Researcher: The binder covers a mostly helical surface of an HxlR family transcriptional regulator from bacteria, a stretch of aromatic and aliphatic side chains bordered by charged residues and loops.

The target is: MMVMAVLERPTRFNEIKRQLEGVTQRVLTQTLRKLERNGMIRRRVLETSPLGVEYSITPLGESFRDPFTRLYEWTVEHSDDVLSAQHEYDARRATG

The starting minibinder, 84 residues long, is: MSPAKDRLLLKYGLAAELLGIKVAEAVIKKGKADKKTIDKAFMAAIPILEKLFYEIAATDPTRDEIMEMVTNADISGVIEVIDN

How do the two fit together?

Modeller: Every structure and every effect on binding here is a computational prediction, not a measurement. Binder helices 1 and 2 lay I21, A24, I38, F42 and L49 across a hydrophobic patch that includes target M40, F64, F68 and L71. Binder E17 meets the target's N-terminus, while helix 3 reaches the region around target G22 and V27.

Researcher: Each step changes the binder, working from the best design so far. What does I38P do?

Modeller: It scores far below the start. In helix 2, I38 rests against target S63, F64 and P67, and with proline the binder has no reliable placement. Proline lacks the amide hydrogen that a helix uses for hydrogen bonding, so it probably disturbs the helix as well as the packing.

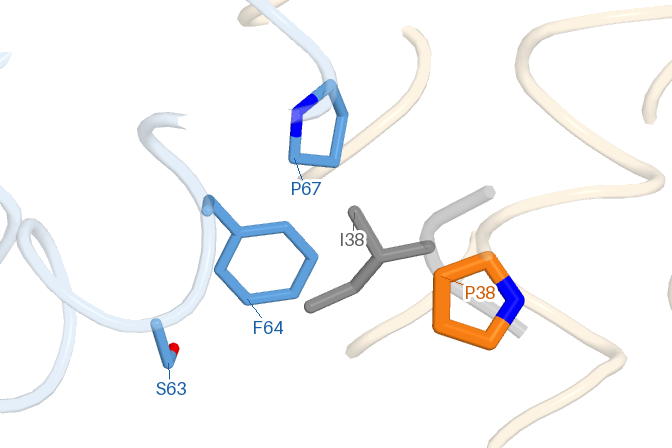
I38P beside target S63, F64 and P67, with the old side chain gray, the new one orange and target residues blue. Only one of the repeated predictions is pictured each time, with dashes for its possible hydrogen bonds; the text counts only contacts that most of the models share.

Researcher: What about E17F?

Modeller: That is a large predicted loss. E17, in helix 1, touches target M2, V3 and F68 and hydrogen-bonds to the backbone of target V3 and M4. The variant's pose is uncertain, but a phenyl ring cannot accept those bonds, which is a likely cause.

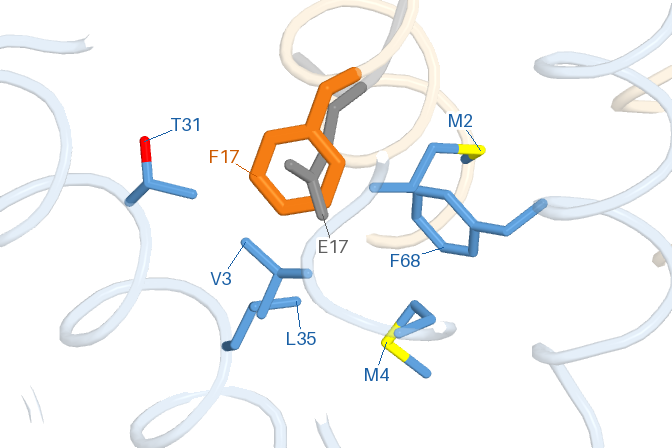
E17F with target M2, V3, M4 and F68.

Researcher: And K5I+R63Y?

Modeller: The modelled interaction gets much weaker. K5 in helix 1 forms a salt bridge with target D80 and leans on target L83. R63 in helix 3 hydrogen-bonds to the backbone of target G22 and touches target V27. Isoleucine cannot keep the salt bridge, but with two substitutions and no dependable pose, the blame cannot be divided.

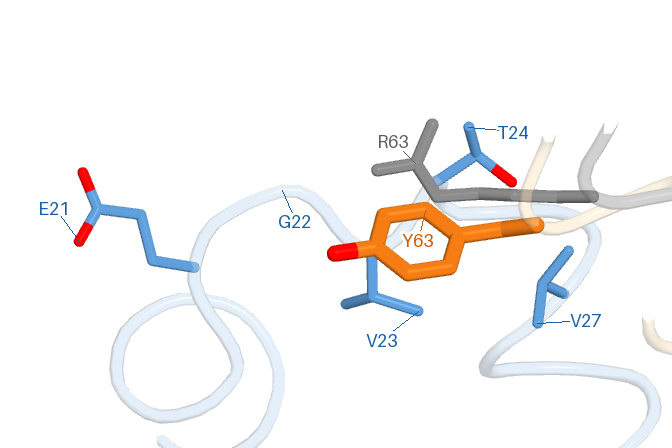
R63Y near target G22, V23, T24 and V27.

Researcher: How does A24L fare?

Modeller: It scores far below the starting design. The methyl group of A24, on helix 1, sits against target M40 and F64. Leucine suits that greasy environment chemically but may be too large for the space. No clear arrangement emerges to confirm this.

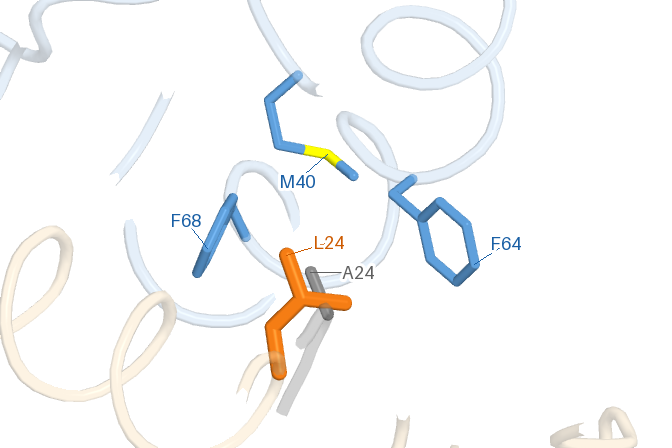
A24L with target M40, F64 and F68.

Researcher: What happens with Y12T+G20F?

Modeller: The pair brings a large predicted loss. Both are in helix 1, where Y12 lies against target S79 and G20 only grazes target F68 and L71. A ring in place of glycine could hold the helix away from the target, and threonine has less reach than tyrosine. Either may matter, as the new contacts are unresolved.

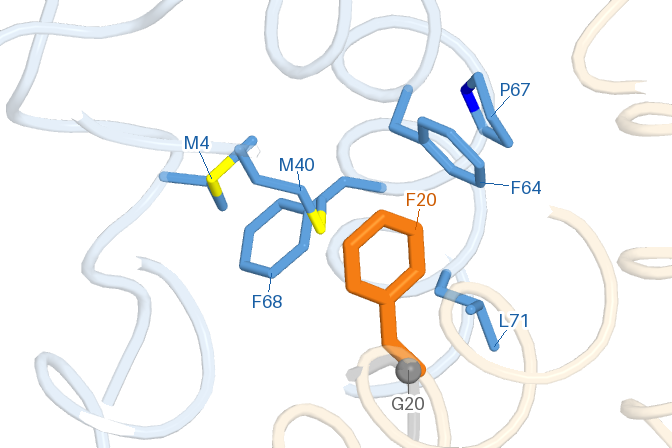
G20F among target M40, F64, F68 and L71.

Researcher: And E17L+R63P?

Modeller: The modelled interaction becomes far weaker, and the binder finds no settled position. Leucine cannot make the hydrogen bonds from E17 to target V3 and M4, nor can proline replace the one from R63 to target G22. Proline might also alter helix 3, but the effects are not separated here.

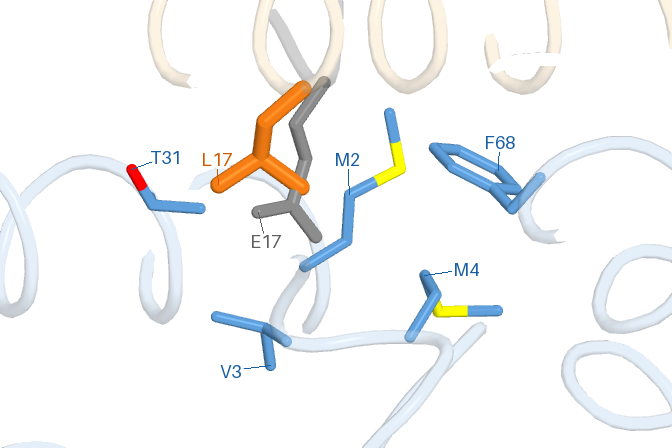
E17L, with the variant laid onto the earlier design's pose, beside target M2, V3, M4 and F68.

Researcher: What does K5E+F53A give?

Modeller: A large predicted loss, with no trustworthy pose. Glutamate puts a negative charge where K5 pairs with target D80. Alanine removes the helix 2 ring that covers target W74, T75 and V82. Charge repulsion and lost packing are both plausible.

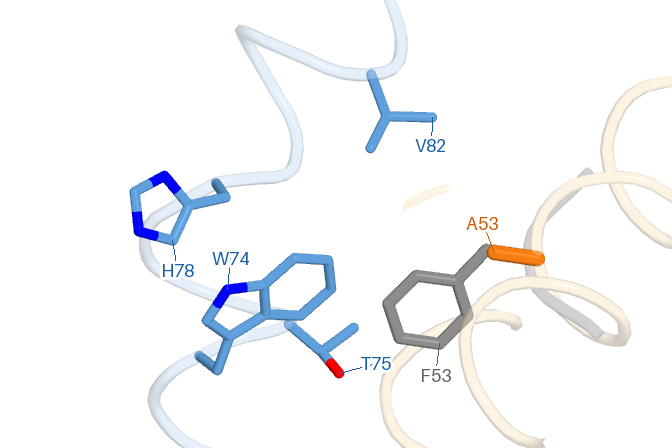
F53A with target W74, T75, H78 and V82.

Researcher: How about L9Y?

Modeller: It scores far below the start. L9, in helix 1, makes a hydrophobic contact with target V76. Where tyrosine would go is unclear, but its longer, rigid side chain and polar tip may fit poorly in a site that suits leucine.

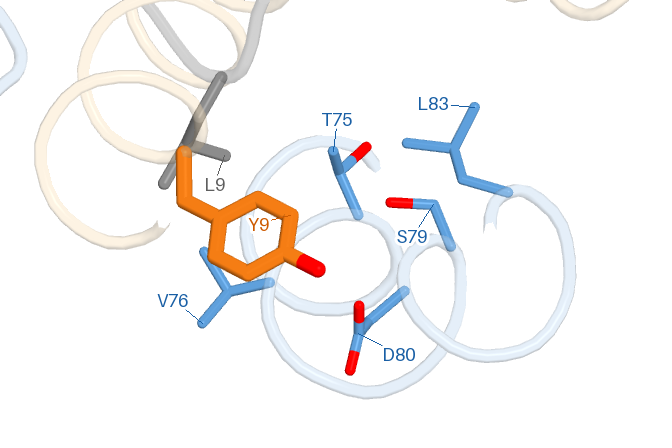
L9Y near target T75, V76, S79 and D80.

Researcher: What does K5E do alone?

Modeller: The modelled interaction gets weaker. The pose is again uncertain, but swapping the salt bridge to target D80 for two like charges is a reasonable explanation. The loss is smaller than with K5E+F53A, which suggests that F53A adds a cost in that pair.

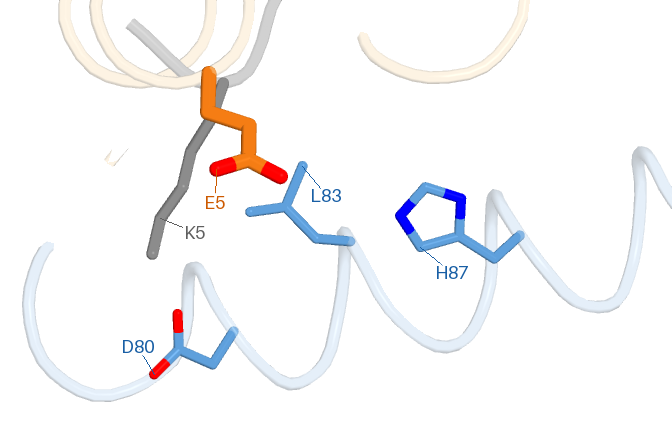
K5E with target D80, L83 and H87.

Researcher: And R63Q?

Modeller: This scores far above the start and becomes the best design so far. Q63 keeps the hydrogen bond to the backbone of target G22, adds one to the backbone of target T24, and rests on target V23 instead of V27. Binder L10 also comes against target G22. Glutamine's amide can both donate and accept hydrogen bonds, whereas arginine's side chain only donates, which probably makes it a better match for this loop's backbone.

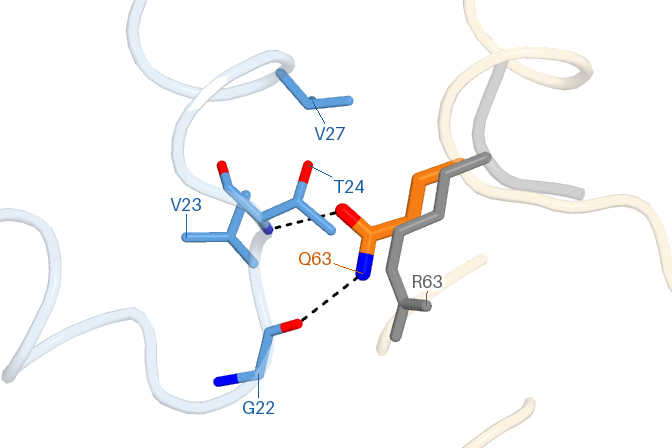
R63Q beside target G22, V23, T24 and V27.

Researcher: With R63Q carried forward, what does E17Q do?

Modeller: It causes a large predicted loss. Q17 still touches target M2 and V3 and bonds to the V3 backbone, but it loses the bond to target M4 and trades target F68 for T31. Binder E50 also leaves target W74. The two side chains are nearly the same size, so the site seems to need a carboxylate, whose oxygens can both accept bonds from backbone NH groups.

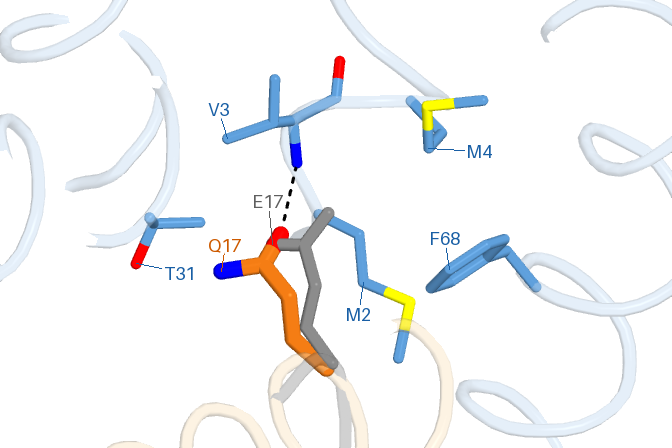
E17Q with target M2, V3, M4, T31 and F68.

Researcher: What about E17K+Q63A?

Modeller: It scores far below the best design so far, and its placement is unreliable. Lysine cannot accept the hydrogen bonds from target V3 and M4, and alanine has no side-chain group to bond with target G22 and T24. Both polar anchors are presumably gone, though the share of each is unknown.

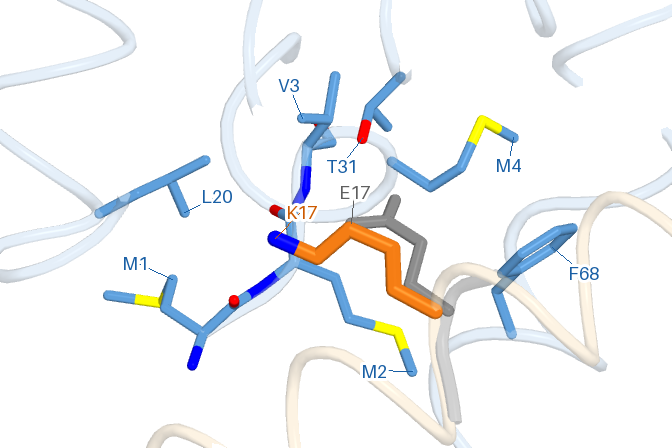
E17K, with the variant superimposed on the earlier design's pose, near target M2, V3, M4 and F68.

Researcher: And E17T?

Modeller: The modelled interaction gets much weaker. T17 only brushes target T31 and F68, without the bonds to target V3 and M4, and binder L18 loses contact with target K34. Threonine is polar, but it appears too short to reach the backbone that glutamate holds.

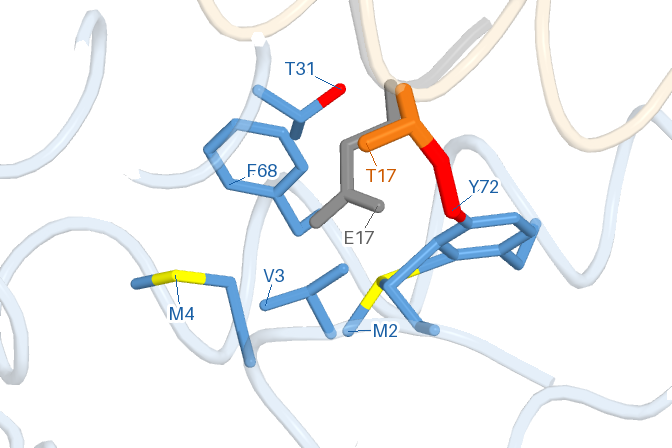
E17T with target V3, M4, T31 and F68.

Researcher: How does I28V+A33I compare?

Modeller: It scores about the same, so neither substitution is kept. In helix 1, I28 touches target M40, L60 and F64, while the shorter valine reaches only F64. Binder position 33, in a loop, shifts from target F64 to L60 as it grows. One substitution may make up for the other, or this edge of the patch may simply be tolerant.

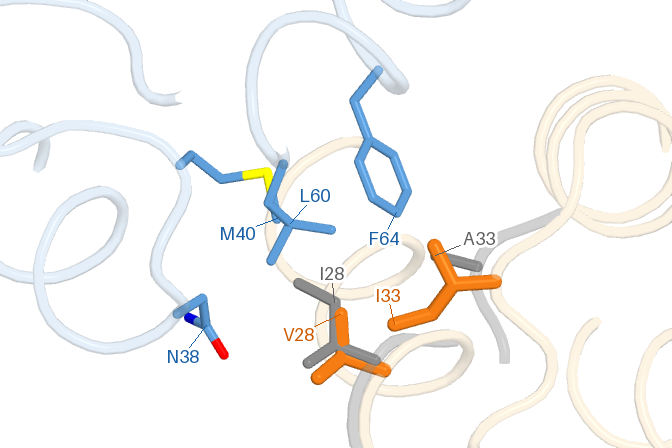
I28V+A33I near target M40, L60 and F64.

Researcher: What does G20E do?

Modeller: It gives a predicted loss. Glutamate presses on target F68 and L71, which glycine hardly reaches. Binder A16 and L49 lose contact with target L71, while binder I46 gains it. A side chain here probably crowds the neighbouring packing, and this one also brings a charge into hydrophobic surroundings.

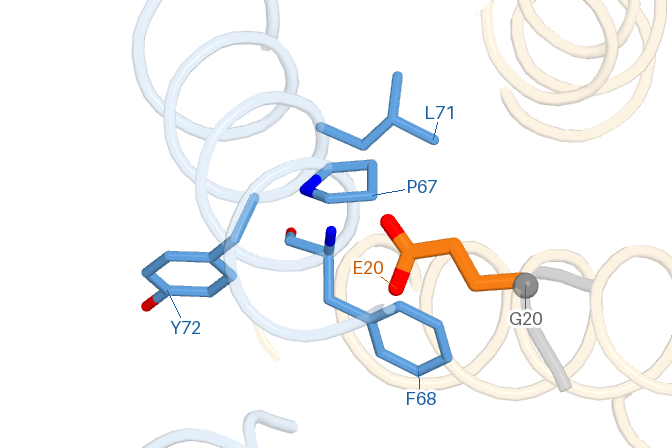
G20E with target P67, F68, L71 and Y72.

Researcher: And E25S+E50K?

Modeller: The modelled interaction is essentially unchanged, and the pair is not carried forward. E25, in helix 1, has a salt bridge to target R37 and touches target N38, whereas serine hydrogen-bonds to N38. In helix 2, E50 lies against target W74 and H78, and lysine keeps the W74 contact. Neither negative charge looks essential, although opposing effects could cancel.

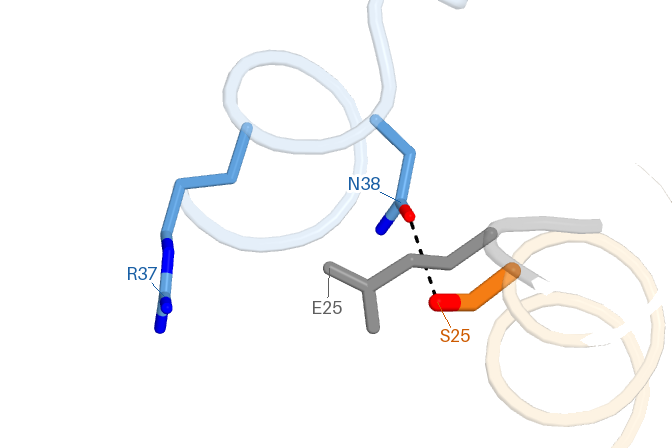
E25S beside target R37 and N38.

Researcher: What happens with Y12M+F53S?

Modeller: That is a predicted gain, and it becomes the best design so far. Y12 touches only target S79, while methionine also reaches target T75 and V82. F53, which in the R63Q design covers target W74, T75 and H78, shrinks to a serine touching W74 alone. Binder L8 gains target V82, binder L9 gains target T75, and target M40 passes from binder I28 to I21. Flexible methionine may use space that the ring vacates, letting helix 1 settle closer, but neither substitution can be credited alone.

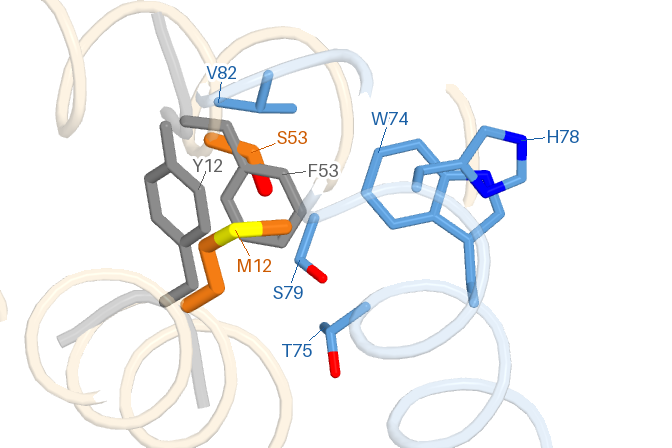
Y12M+F53S with target W74, T75, H78, S79 and V82.

Researcher: With those added to R63Q, how does E17L+E50Q fare?

Modeller: It scores below the best design so far. L17 contacts target M1, V3, T31 and F68 but makes no backbone hydrogen bonds, while Q50 stays on target W74 as glutamate does. Binder L18 loses target K34, target M40 returns from binder I21 to I28, and binder I38 gains target S63. Given the single substitutions at binder position 17, the missing bonds are the likelier cause, though E50Q is not isolated.

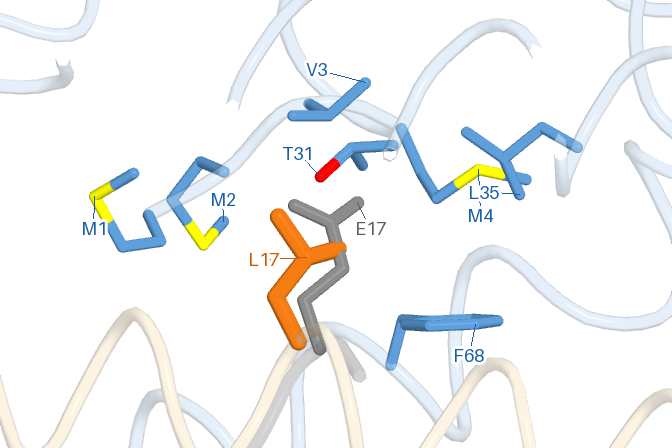
E17L among target M1, V3, M4, T31 and F68.

Researcher: And A4K+E17N?

Modeller: The modelled interaction gets weaker. Binder A4, in helix 1, just skims target L83, and lysine there finds no lasting partner. N17 touches only target M2, without the bonds to target V3 and M4. Binder L18, I21, I28 and I38 shift as in the previous step, and binder Q63 adds packing against target T24. Short, neutral asparagine probably cannot replace glutamate, but A4K may contribute too.

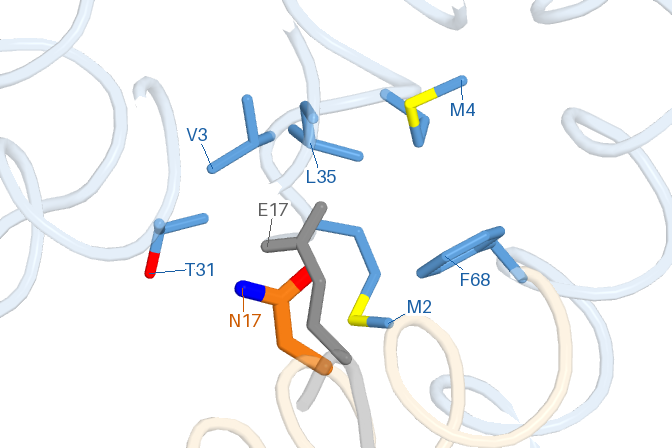
E17N with target M2, V3, M4 and F68.

Researcher: Which design comes out best overall?

Modeller: The one carrying Y12M+F53S+R63Q, which scores far above the start and has a confidently predicted interface.

Its sequence is: MSPAKDRLLLKMGLAAELLGIKVAEAVIKKGKADKKTIDKAFMAAIPILEKLSYEIAATDPTQDEIMEMVTNADISGVIEVIDN

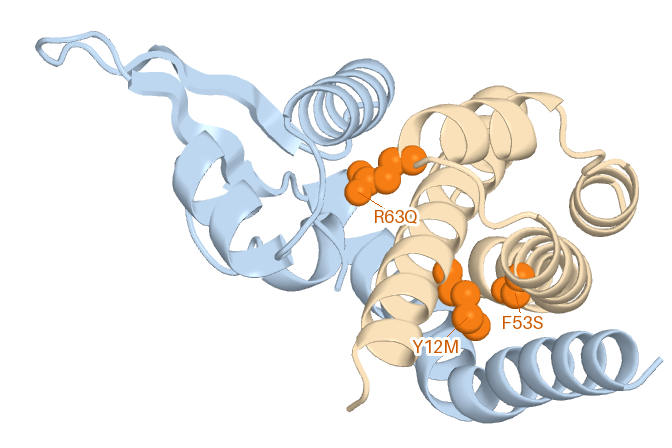
The whole final complex, with the target pale blue, the binder pale orange and the side chains that differ from the start as orange spheres.

Researcher: So what does this target want from a binder?

Modeller: The predictions favor a hydrophobic centre flanked by polar side chains that grip the target's backbone. Binder position 17 is best as glutamate, bonding to target V3 and M4, and every variant that replaces it scores lower, even with glutamine. Binder position 63 favors glutamine for the loop at target G22 to T24, and position 5 favors lysine opposite target D80.

In the centre, binder I21, I38, F42 and L49 supply nonpolar cover for target F64, P67, F68 and L71, although of these only I38 is varied. Binder G20 and A24 are best left small, and position 9 prefers leucine to tyrosine. Binder M12 and S53 are favored as a pair along the target helices from W74 to V82. Binder positions 25, 28, 33 and 50 look more forgiving, at least in the pairs tried.

The predictions argue against proline at binder position 38, bulk at 20 or 24, a negative charge facing target D80, and any substitution that gives up the hydrogen bonds to the target's N-terminal backbone, even in exchange for hydrophobic contact.